# Designing a Minibinder Against Rpo5

The target is Rpo5, a subunit of the archaeal RNA polymerase, here from a Candidatus Woesearchaeota archaeon. The binder is a 90-residue minibinder.

Target sequence: MAKKTPTRKSSSADNTDAKDTFNVSAHALVPKHEICAQSEKSEVLARYGVQPNQMPRISAHDPAIRHLSCKQGDLIKITRVSETAGTSVFYRIVSSE

Starting binder sequence: GLNDLLFKKMKFRDENGYIIFVQAGPEEKDGKPRPILFVRVRDKNGNKVSDSILFSTIFKLRKYLGIDSKKKIEIIDYSKFRREVIVELQ

Predicted starting complex, target first:
């Protein structure tokens, strides 16, 4: 089964006329999910002044991360790229559920 | 605003027994964090319906929940009082 690598970046000067965030993935590329190194995890938690249990959670069984061999407590960096909205990053903590 | 709600958690129950968890969390854009709403939905038996719903504004959350758009959404920070507050939806 061939994995398709979509073209990620477009520099087209499209108007960002909608700030809407709605249900993920109906019309967008699957956001990149990657495991943060422990040093990056510590920096992110310190930057926000929170403990891991205060972060939004993602299941270890989630299709976006199950290939990454995540462990409970890992921090996942999620990068969303949109032609109209640009690049944004958010984080989730892996939960064993 | 939503900035005061970062990392706060809320729980709603609709008229059909669905349980809706909402947490505000940061999204970094252009190096600056801004709040978005992470929404998770379970059915009345606790089975996962969705874990991937995001909203950038309170108005979009209100529309998803079916709440009258003329009323302000009162966001209840139950973590401070260690008490679960359930708001029934129409």
């Amino acid at each position: 089964m061939a994995k398709k690598t979509p073209t990620r970046k477009s520099s087209s000067a499209d108007n960002t006329d909608a700030k809407d965030t709605f249900n993920v993935s109906a019309h967008a590329l699957v956001p990149k999910h990657e495991i943060c190194a422990q040093s990056e995890k510590s920096e992110v938690l310190a930057r926000y002044g929170v403990q891991p249990n205060q972060m939004p959670r993602i299941s270890a069984h989630d299709p976006a991360i199950r290939h990454l061999s995540c462990k409970q407590g890992d921090l996942i960096k999620i990068t969303r790229v949109s032609e109209t909205a640009g690049t944004s990053v958010f984080y989730r903590i892996v939960s064993s559920e | 605003g939503l900035n005061d709600l970062l990392f706060k958690k809320m729980k709603f129950r609709d008229e059909n027994g669905y349980i809706i968890f909402v947490q505000a969390g940061p999204e970094e854009k252009d190096g600056k964090p801004r709040p978005i709403l992470f929404v998770r939905v379970r059915d009345k038996n606790g089975n996962k319906v969705s874990d991937s719903i995001l909203f950038s504004t309170i108005f979009k959350l209100r529309k998803y929940l079916g709440i009258d758009s003329k009323k302000k959404i009162e966001i209840i920070d139950y973590s401070k009082f260690r008490r679960e507050v359930i708001v029934e939806l129409q």

## The site and the starting contacts

Everything below, structures and outcomes alike, is computed by a structural model: plausible, but not tested in the laboratory.

The binder meets the target mainly through its four strands. On strand 1, the binder's F7 packs on the target's Y48, V50 and M55, and K9's side chain hydrogen-bonds to the backbone of N53. Strand 2 carries the most contacts. Q23 bonds to the backbone of the target's Q54 and packs on P56, P26 packs on Y48, and E27 bonds to S88. E28 pairs its charge with R47, bonds to Y48 and shares a backbone-backbone hydrogen bond with V89, while K29 reaches the backbone of A85. On strand 3, F38 packs on the target's P56, F90 and R92, and R40 forms a salt bridge with E97. On strand 4, D51 bonds to R92 through its own backbone, and L54 packs on F90.

Each design below changes the working design, the best so far. If a design replaces it, all its mutations are carried forward; if not, all are dropped. Try to guess each result from the mutations first.

## The F90 patch and the S88–V89 strand

The first design combines K9→L and L54→P. In the working design, K9 bonds to the backbone of the target's N53 and L54 packs on F90. Together, K9→L and L54→P in the binder are expected to leave affinity for the target about intact, so the working design stays as it was. The modelled pose shifts. L9 finds no steady partner and P54 only grazes the target's R92, but F7 now also packs on Q54, I36 packs on F90, and the backbone of S52 bonds to R92. These gains may offset the losses.

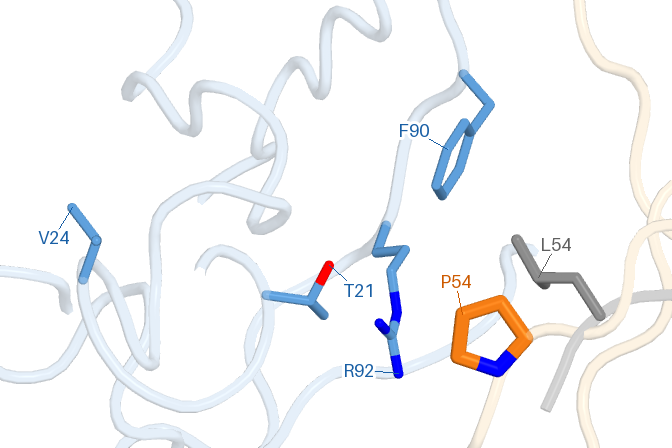
Close-up of L54→P, with the old side chain in gray, the new one in orange, and the target's T21, V24, F90 and R92 in blue. Each close-up shows one of several predicted models, with close polar atoms joined by dashes; a bond that most other predictions lack is treated as absent in the text.

The next design pairs E27→D with L54→G. E27 bonds to the target's S88 and packs against it, and L54 again covers F90. When E27→D and L54→G are applied, contact with the target should weaken greatly, by the model's estimate, and both mutations are dropped. The model finds no placement it can trust, so there are no new contacts to read. Aspartate keeps the charge of glutamate but is shorter, which may cost the reach to S88, though the pair does not show which mutation matters more.

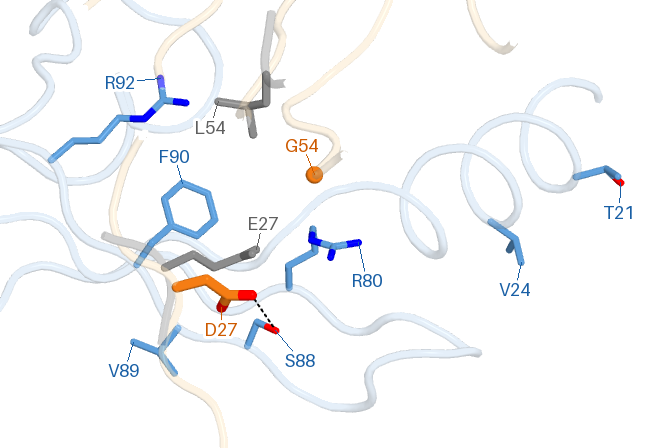
Close-up of E27→D and L54→G with the target's T21, V24, R80, S88, V89, F90 and R92.

Now take P26→S with E28→T. P26 packs on the target's Y48. E28 has the salt bridge with R47, a bond to Y48 and the backbone pairing with V89. Predicted consequence of P26→S with E28→T: much weaker binding. The working design is kept, and the new pose is too uncertain to interpret. Threonine has no charge to offer R47, a likely part of the loss.

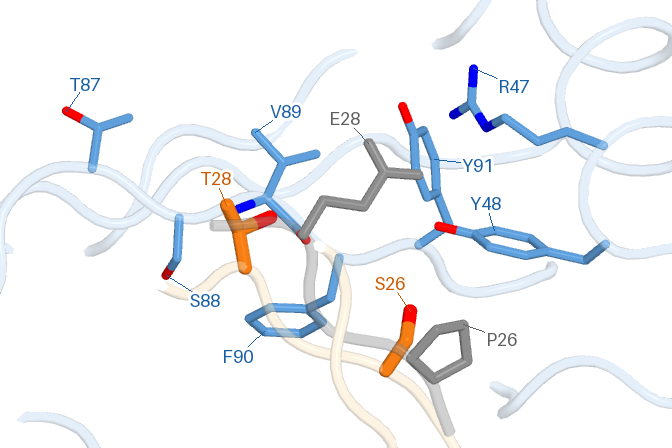
Close-up of P26→S and E28→T, laid onto the earlier design's pose, with the target's R47, Y48, T87, S88, V89, F90 and Y91.

## Around P56, F90 and R92

This design makes four mutations: K9→L, P33→K, L54→Q and K60→F. K9 bonds to the backbone of the target's N53, P33 lightly touches Y48, L54 packs on F90, and K60, on the binder's first helix, has no steady target contact. The set is expected to lower affinity for the target severely, and it is set aside. No reliable pose emerges. Glutamine is a polar replacement for the leucine that sits on F90, which may hurt, but four simultaneous changes leave the cause open.

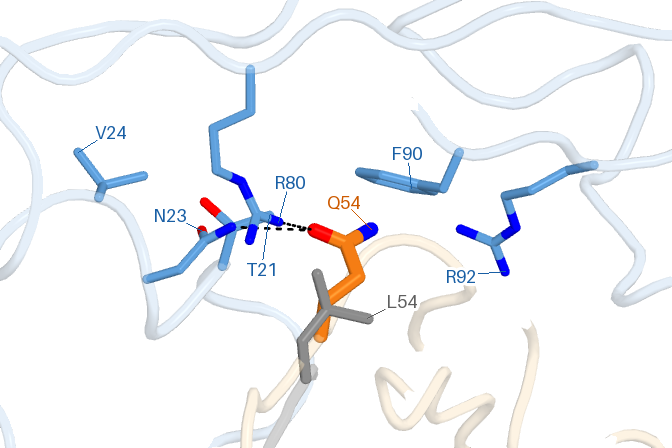
Close-up of L54→Q with the target's T21, N23, V24, R80, F90 and R92.

F38→I and I58→A come next. F38 packs on the target's P56, F90 and R92, while I58 lies on the first helix without a steady target contact. When both are applied, contact with the target should weaken greatly, according to the model. The working design does not change. With no dependable pose, the contacts cannot say why; F38 is the only one of the two that was touching the target.

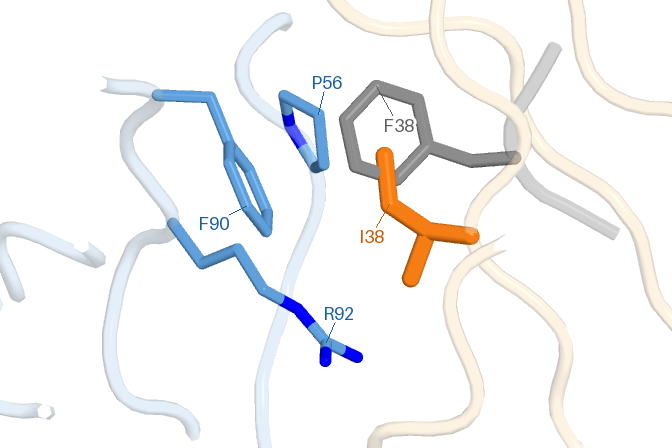
Close-up of F38→I with the target's P56, F90 and R92.

The following design holds P26→A, K29→R, L54→V and K60→R. P26 packs on the target's Y48, K29 bonds to the backbone of A85 and packs on A85 and S88, L54 packs on F90, and K60 touches nothing steadily. Predicted consequence of the four mutations: much weaker binding, so none is kept. The pose is again unresolved. K29→R preserves positive charge, so charge alone does not account for the result. P26→A and L54→V both trim side chains that were packing, which may contribute.

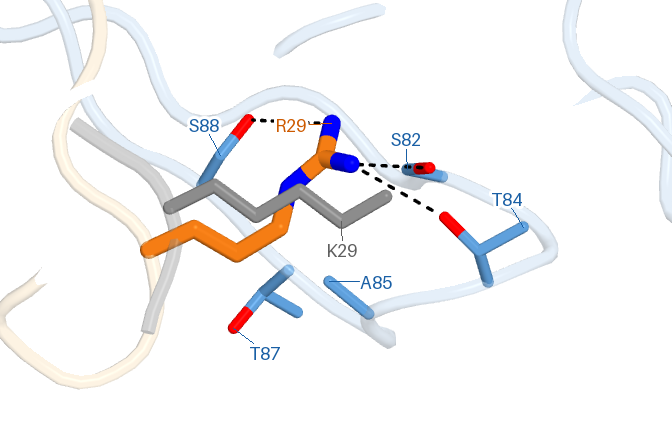
Close-up of K29→R with the target's S82, T84, A85, T87 and S88.

Another set of four follows: F7→Y, F38→I, R40→F and D51→G. F7 packs on the target's Y48, V50 and M55, F38 on P56, F90 and R92. R40 makes a salt bridge with E97, and D51 bonds to R92 through its backbone. Together they are expected to lower affinity for the target by a large margin, and the working design stands. The model offers no trustworthy arrangement. Phenylalanine cannot replace R40's charge pairing with E97, one plausible loss among several.

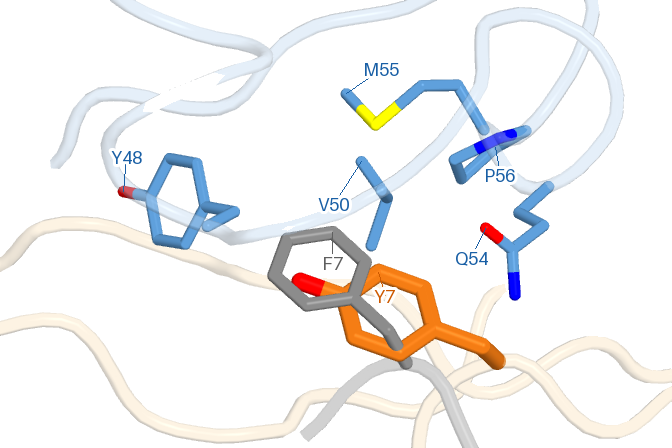
Close-up of F7→Y with the target's Y48, V50, Q54, M55 and P56.

## The N53 loop and the R92 corner

Here the mutations are K9→R and R83→N. K9 bonds to the backbone of the target's N53; R83, on the binder's second helix, has no steady target contact. When K9→R and R83→N are applied, contact with the target should strengthen, a plain predicted gain. Both mutations join the working design. R9 keeps the bond to the N53 backbone, while N83 remains clear of the target. The pose shifts, P33 now packs on Y48, and both R9 and R40 lie close to the target's R57, a like charge. The extra packing by P33 may help, but the contacts do not fully explain the gain.

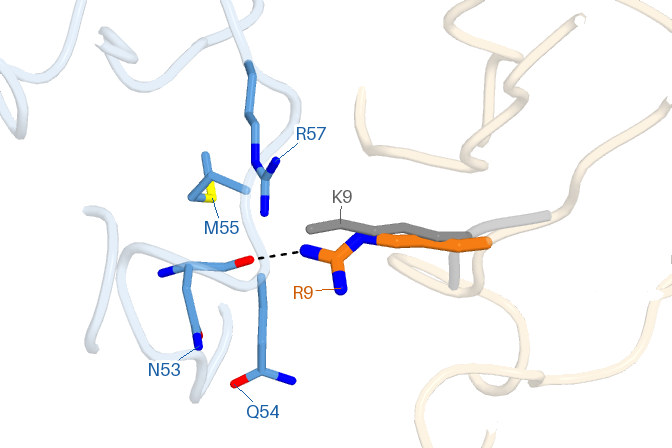
Close-up of K9→R, with the old binder laid onto the new pose, and the target's N53, Q54, M55 and R57.

From this new working design, four mutations are made: F38→L, R40→E, K48→I and S52→E. F38 packs on the target's P56, F90 and R92. R40 sits near like-charged R57, K48 grazes S59, and S52 grazes R92. Predicted consequence of the set: much stronger binding, and all four are carried forward. L38 keeps its predecessor's three partners, E40 has no steady contact, and I48 packs on D62. E52 bonds to H33, forms a salt bridge with R92, and packs on H33, F90 and R92. Elsewhere, F7 trades P56 for Q54, R9 packs on R57, and Q23's bond moves from the backbone of Q54 to that of R57. The new opposite-charge pair between E52 and R92 is a likely contributor, though the set does not isolate it.

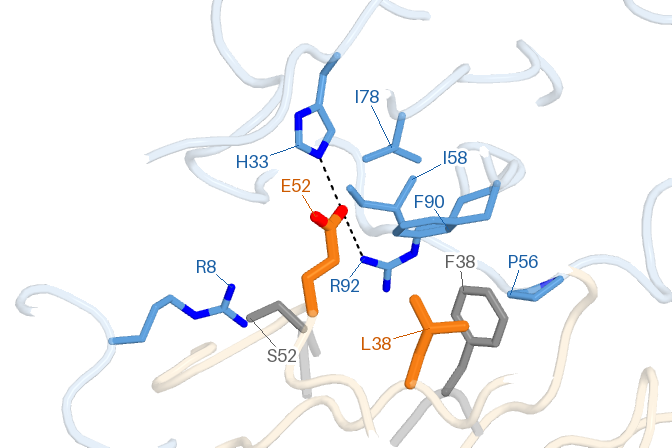
Close-up of F38→L and S52→E with the target's R8, H33, P56, I58, I78, F90 and R92.

The next design changes D51→F and L54→M. D51 now has a salt bridge with the target's R92, although it also lies against like-charged D62. L54 packs on R80 and F90. The pair is expected to lower affinity for the target sharply, and neither mutation is retained. No credible pose is available. Phenylalanine cannot supply the negative charge that faces R92, which may be part of the problem.

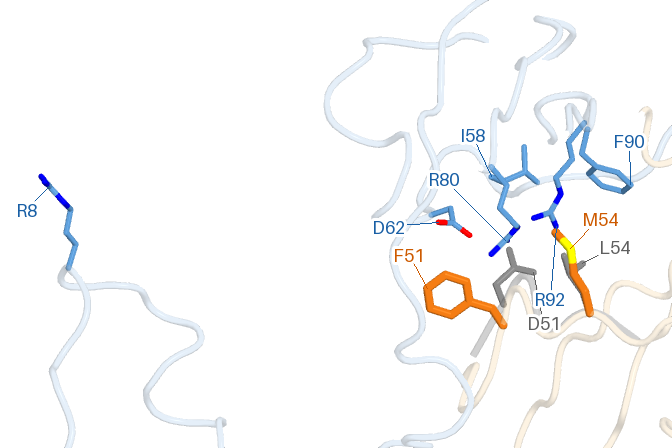
Close-up of D51→F and L54→M with the target's R8, I58, D62, R80, F90 and R92.

## From the Y48 pocket to H33

F7→Y returns, this time with Q23→D. F7 packs on the target's Y48, V50, Q54 and M55. Q23 packs on P56 and R57 and bonds to the backbone of R57. When F7→Y and Q23→D are applied, contact with the target should weaken greatly in the model's view, and the working design is unchanged. The binder's placement is left undecided. Tyrosine brings a polar hydroxyl to a largely greasy contact, a possible cost, while Q23→D adds a charge and shortens the side chain.

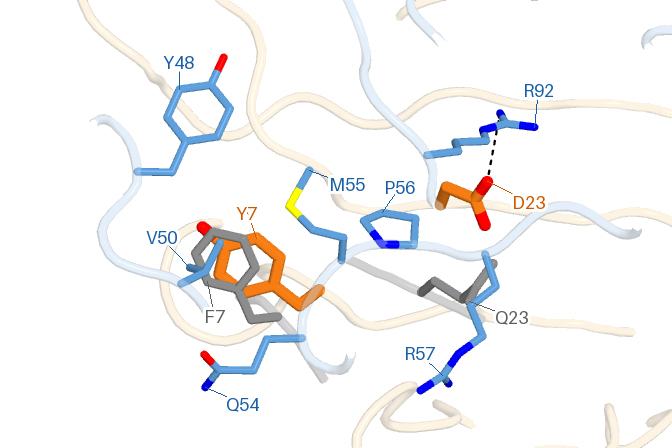
Close-up of F7→Y and Q23→D with the target's Y48, V50, Q54, M55, P56, R57 and R92.

I48→V and E52→D are both conservative on paper. I48 packs on the target's D62, and E52 holds H33 and R92 while packing on F90. Predicted consequence of I48→V with E52→D: much weaker binding. Both are discarded. V48 has no steady contact, and D52 loses its former partners and ends up near like-charged D62. The shifted pose also gives up I36's packing on F90, R42's bond to the backbone of E97 and D51's salt bridge with R92. Since aspartate carries the same charge as glutamate, its shorter reach is the likelier fault at position 52.

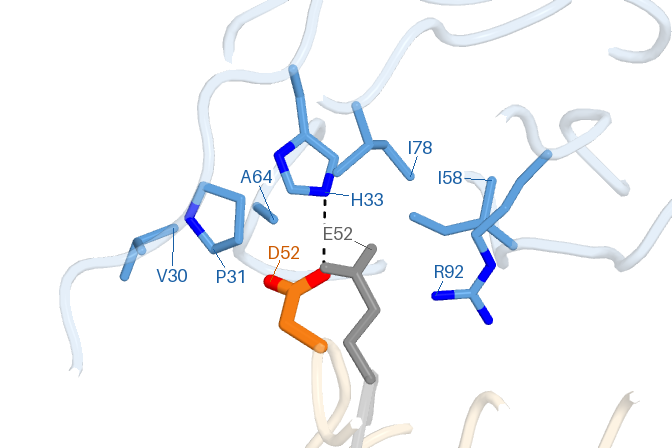
Close-up of E52→D with the target's V30, P31, H33, I58, A64, I78 and R92.

The next pair is E28→I and D51→H. E28 pairs with the target's R47, bonds to Y48 and shares the backbone bond with V89; D51 pairs with R92 beside D62. Together they are expected to lower affinity for the target severely, so the working design remains. I28 keeps only the backbone bond with V89, and H51 packs on V30. In the shifted pose, E40 comes close to like-charged D62 and E52 no longer packs on H33, F90 or R92. Isoleucine cannot answer R47's charge, which probably matters, but D51 changed at the same time.

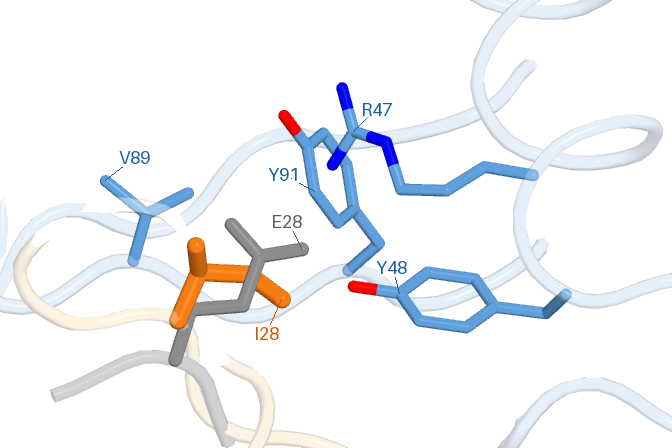
Close-up of E28→I with the target's R47, Y48, V89 and Y91.

This design includes P26→Y, D30→Q, L38→W and Y64→H. P26 packs on the target's Y48, D30 brushes T87, L38 packs on P56, F90 and R92, and Y64 has no steady target contact. When all four are applied, contact with the target should weaken greatly, the model suggests, and none is adopted. There is no firm pose to inspect. Tryptophan is larger than either leucine or the original phenylalanine, so crowding at position 38 is possible.

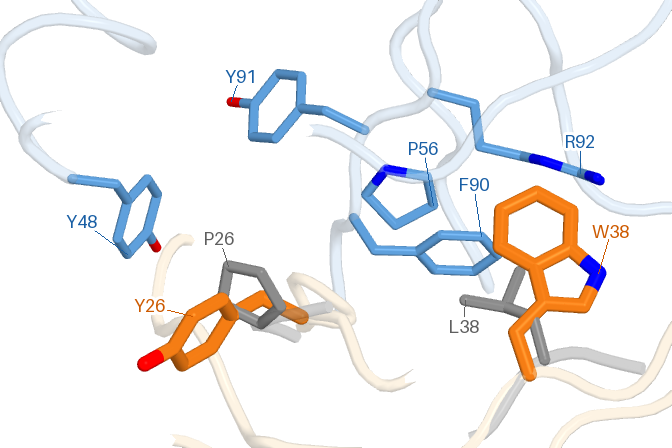
Close-up of P26→Y and L38→W, laid onto the earlier design's pose, with the target's Y48, P56, F90, Y91 and R92.

## The strand over P56

G25→S is tried with D30→Q. G25 grazes the target's P56, and D30 grazes T87. Predicted consequence of the two mutations: weaker binding, by a plain margin rather than a large one. The working design is kept. S25 still makes only passing contact, now with P56 and Y91, and Q30 has no steady partner. F7 swaps Q54 for P56, R9 leaves R57, and Q23's bond returns to the backbone of Q54. These modest changes do not clearly explain the loss.

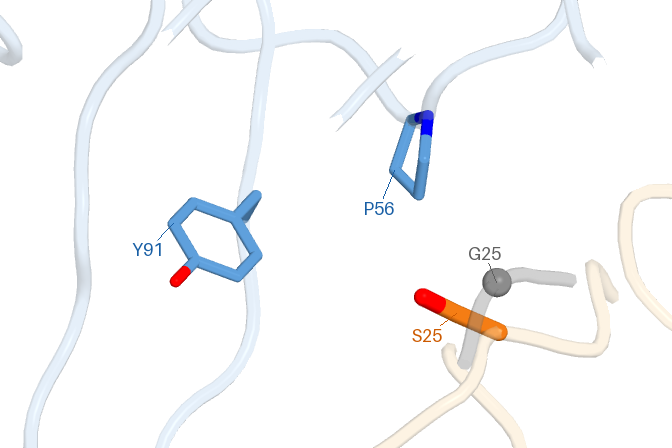
Close-up of G25→S with the target's P56 and Y91.

Position 25 changes again, as G25→I, together with E15→K. G25 merely grazes the target's P56, and E15 sits in a loop with no steady target contact. The pair is expected to raise affinity for the target, by a plain margin, and both mutations enter the working design. I25 packs on P56 and F90; K15 still touches nothing steadily. F7 and R9 give up Q54 and R57, and Q23 again bonds to the backbone of Q54. The new greasy contact at position 25 is the most visible reason, though E15→K is not ruled out.

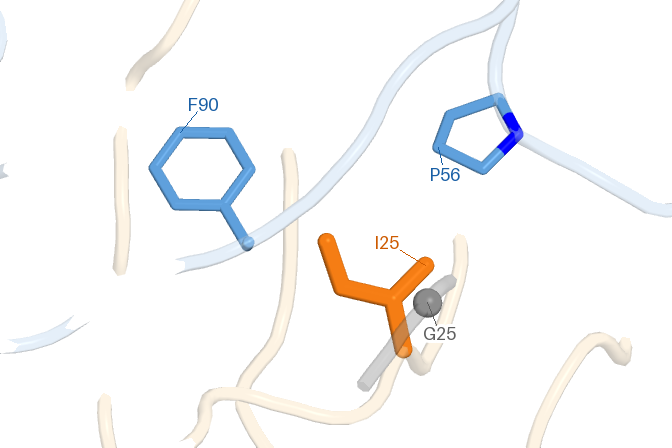
Close-up of G25→I with the target's P56 and F90.

## R47, H33 and R92

Four mutations come together here: Q23→T, E28→Y, V41→W and E52→I. Q23 bonds to the backbone of the target's Q54 and packs on P56. E28 pairs with R47, bonds to Y48 and shares the backbone bond with V89. V41 has no steady contact. E52 bonds to H33, pairs with R92, and packs on I78 and F90. When the set is applied, contact with the target should weaken greatly, as predicted, and it is rejected. T23 only grazes P56, Y28 packs on Y48 and keeps the backbone bond, W41 touches nothing steadily, and I52 packs on F90. K29 gains packing on A85, but R9 loses its bonds to the backbones of N53 and M55. Two negative charges that faced target arginines are gone, a likely source of the loss.

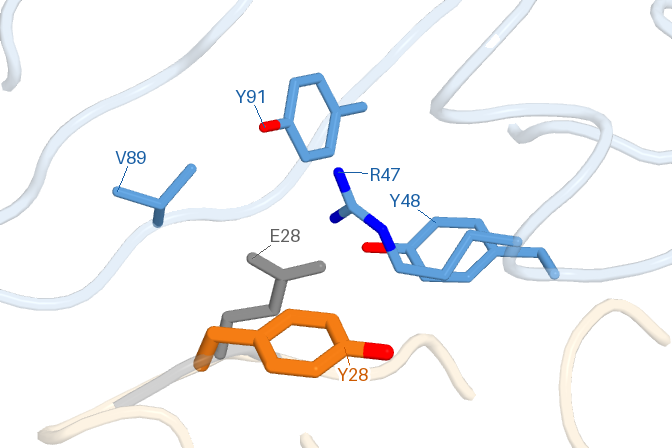
Close-up of E28→Y with the target's R47, Y48, V89 and Y91.

Next, S50→D is combined with E52→N. S50 has no steady target contact, and E52 keeps its hold on the target's H33, I78, F90 and R92. Predicted consequence of S50→D with E52→N: weaker binding, plainly but not drastically. The working design is unchanged. D50 grazes the target's K9 and S10. N52 still bonds to R92 but loses the salt bridge, H33 and the packing. K29 packs on A85, and D51's backbone bonds to R92. Asparagine can hydrogen-bond but has no charge, which fits a partial loss.

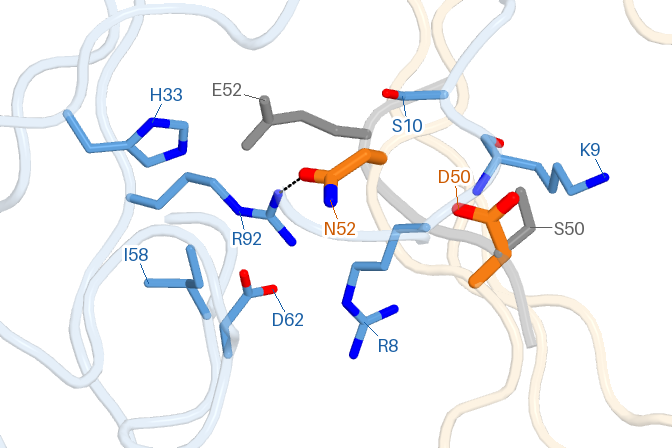
Close-up of S50→D and E52→N with the target's R8, K9, S10, H33, I58, D62 and R92.

## The resulting complex

The best design overall is the working design reached with E15→K and G25→I. Relative to the start it also carries K9→R, F38→L, R40→E, K48→I, S52→E and R83→N, and it is predicted to bind far better.

Final binder sequence: GLNDLLFKRMKFRDKNGYIIFVQAIPEEKDGKPRPILLVEVRDKNGNIVSDEILFSTIFKLRKYLGIDSKKKIEIIDYSKFRNEVIVELQ

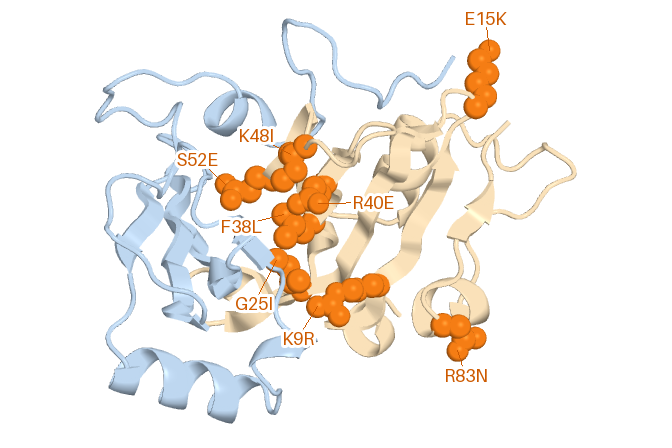
The whole final complex, with the target in pale blue, the binder in pale orange, and the side chains that differ from the start as orange spheres.

## What this target wants from a binder

The predictions favor negative charge opposite the target's arginines. At position 28, glutamate faces R47, and threonine, isoleucine and tyrosine all came with large predicted losses. At position 52, glutamate reaches both H33 and R92; aspartate, asparagine and isoleucine all fared worse, so length and charge both seem to count. Aspartate at 51 also pairs with R92, and glycine, phenylalanine and histidine there all belonged to failing sets. Each of these replacements had company, so the size of any single effect is unknown.

Greasy side chains suit the surface around Y48, M55, P56 and F90. Keep phenylalanine at 7, since tyrosine appeared in two poor designs. Isoleucine at 25 adds cover over P56 and F90 where serine did not. Leucine is favored at 38, while isoleucine and tryptophan came with losses, so shape may matter there as much as greasiness. Proline at 26 is the safest choice: serine, alanine and tyrosine all sat in failing sets.

Polar side chains that reach the target's backbone are also worth keeping: arginine at 9, glutamine at 23 and lysine at 29. Leucine at 9 was tolerated once, alongside L54→P, so that contact may not be essential. E27, which bonds to S88, is best left alone, on the evidence of one paired mutation.

Position 54 gives no firm rule. Leucine packs well on F90 and R80, yet proline was nearly neutral in one pair, while glycine, glutamine, valine and methionine all appeared in much weaker designs. The mutations at 15, 40, 48 and 83 arrived within improved sets, and their separate value is unproven.

Above all, avoid removing the charges that face R47 and R92, shortening the side chain at 52, or placing polar groups where F7 packs.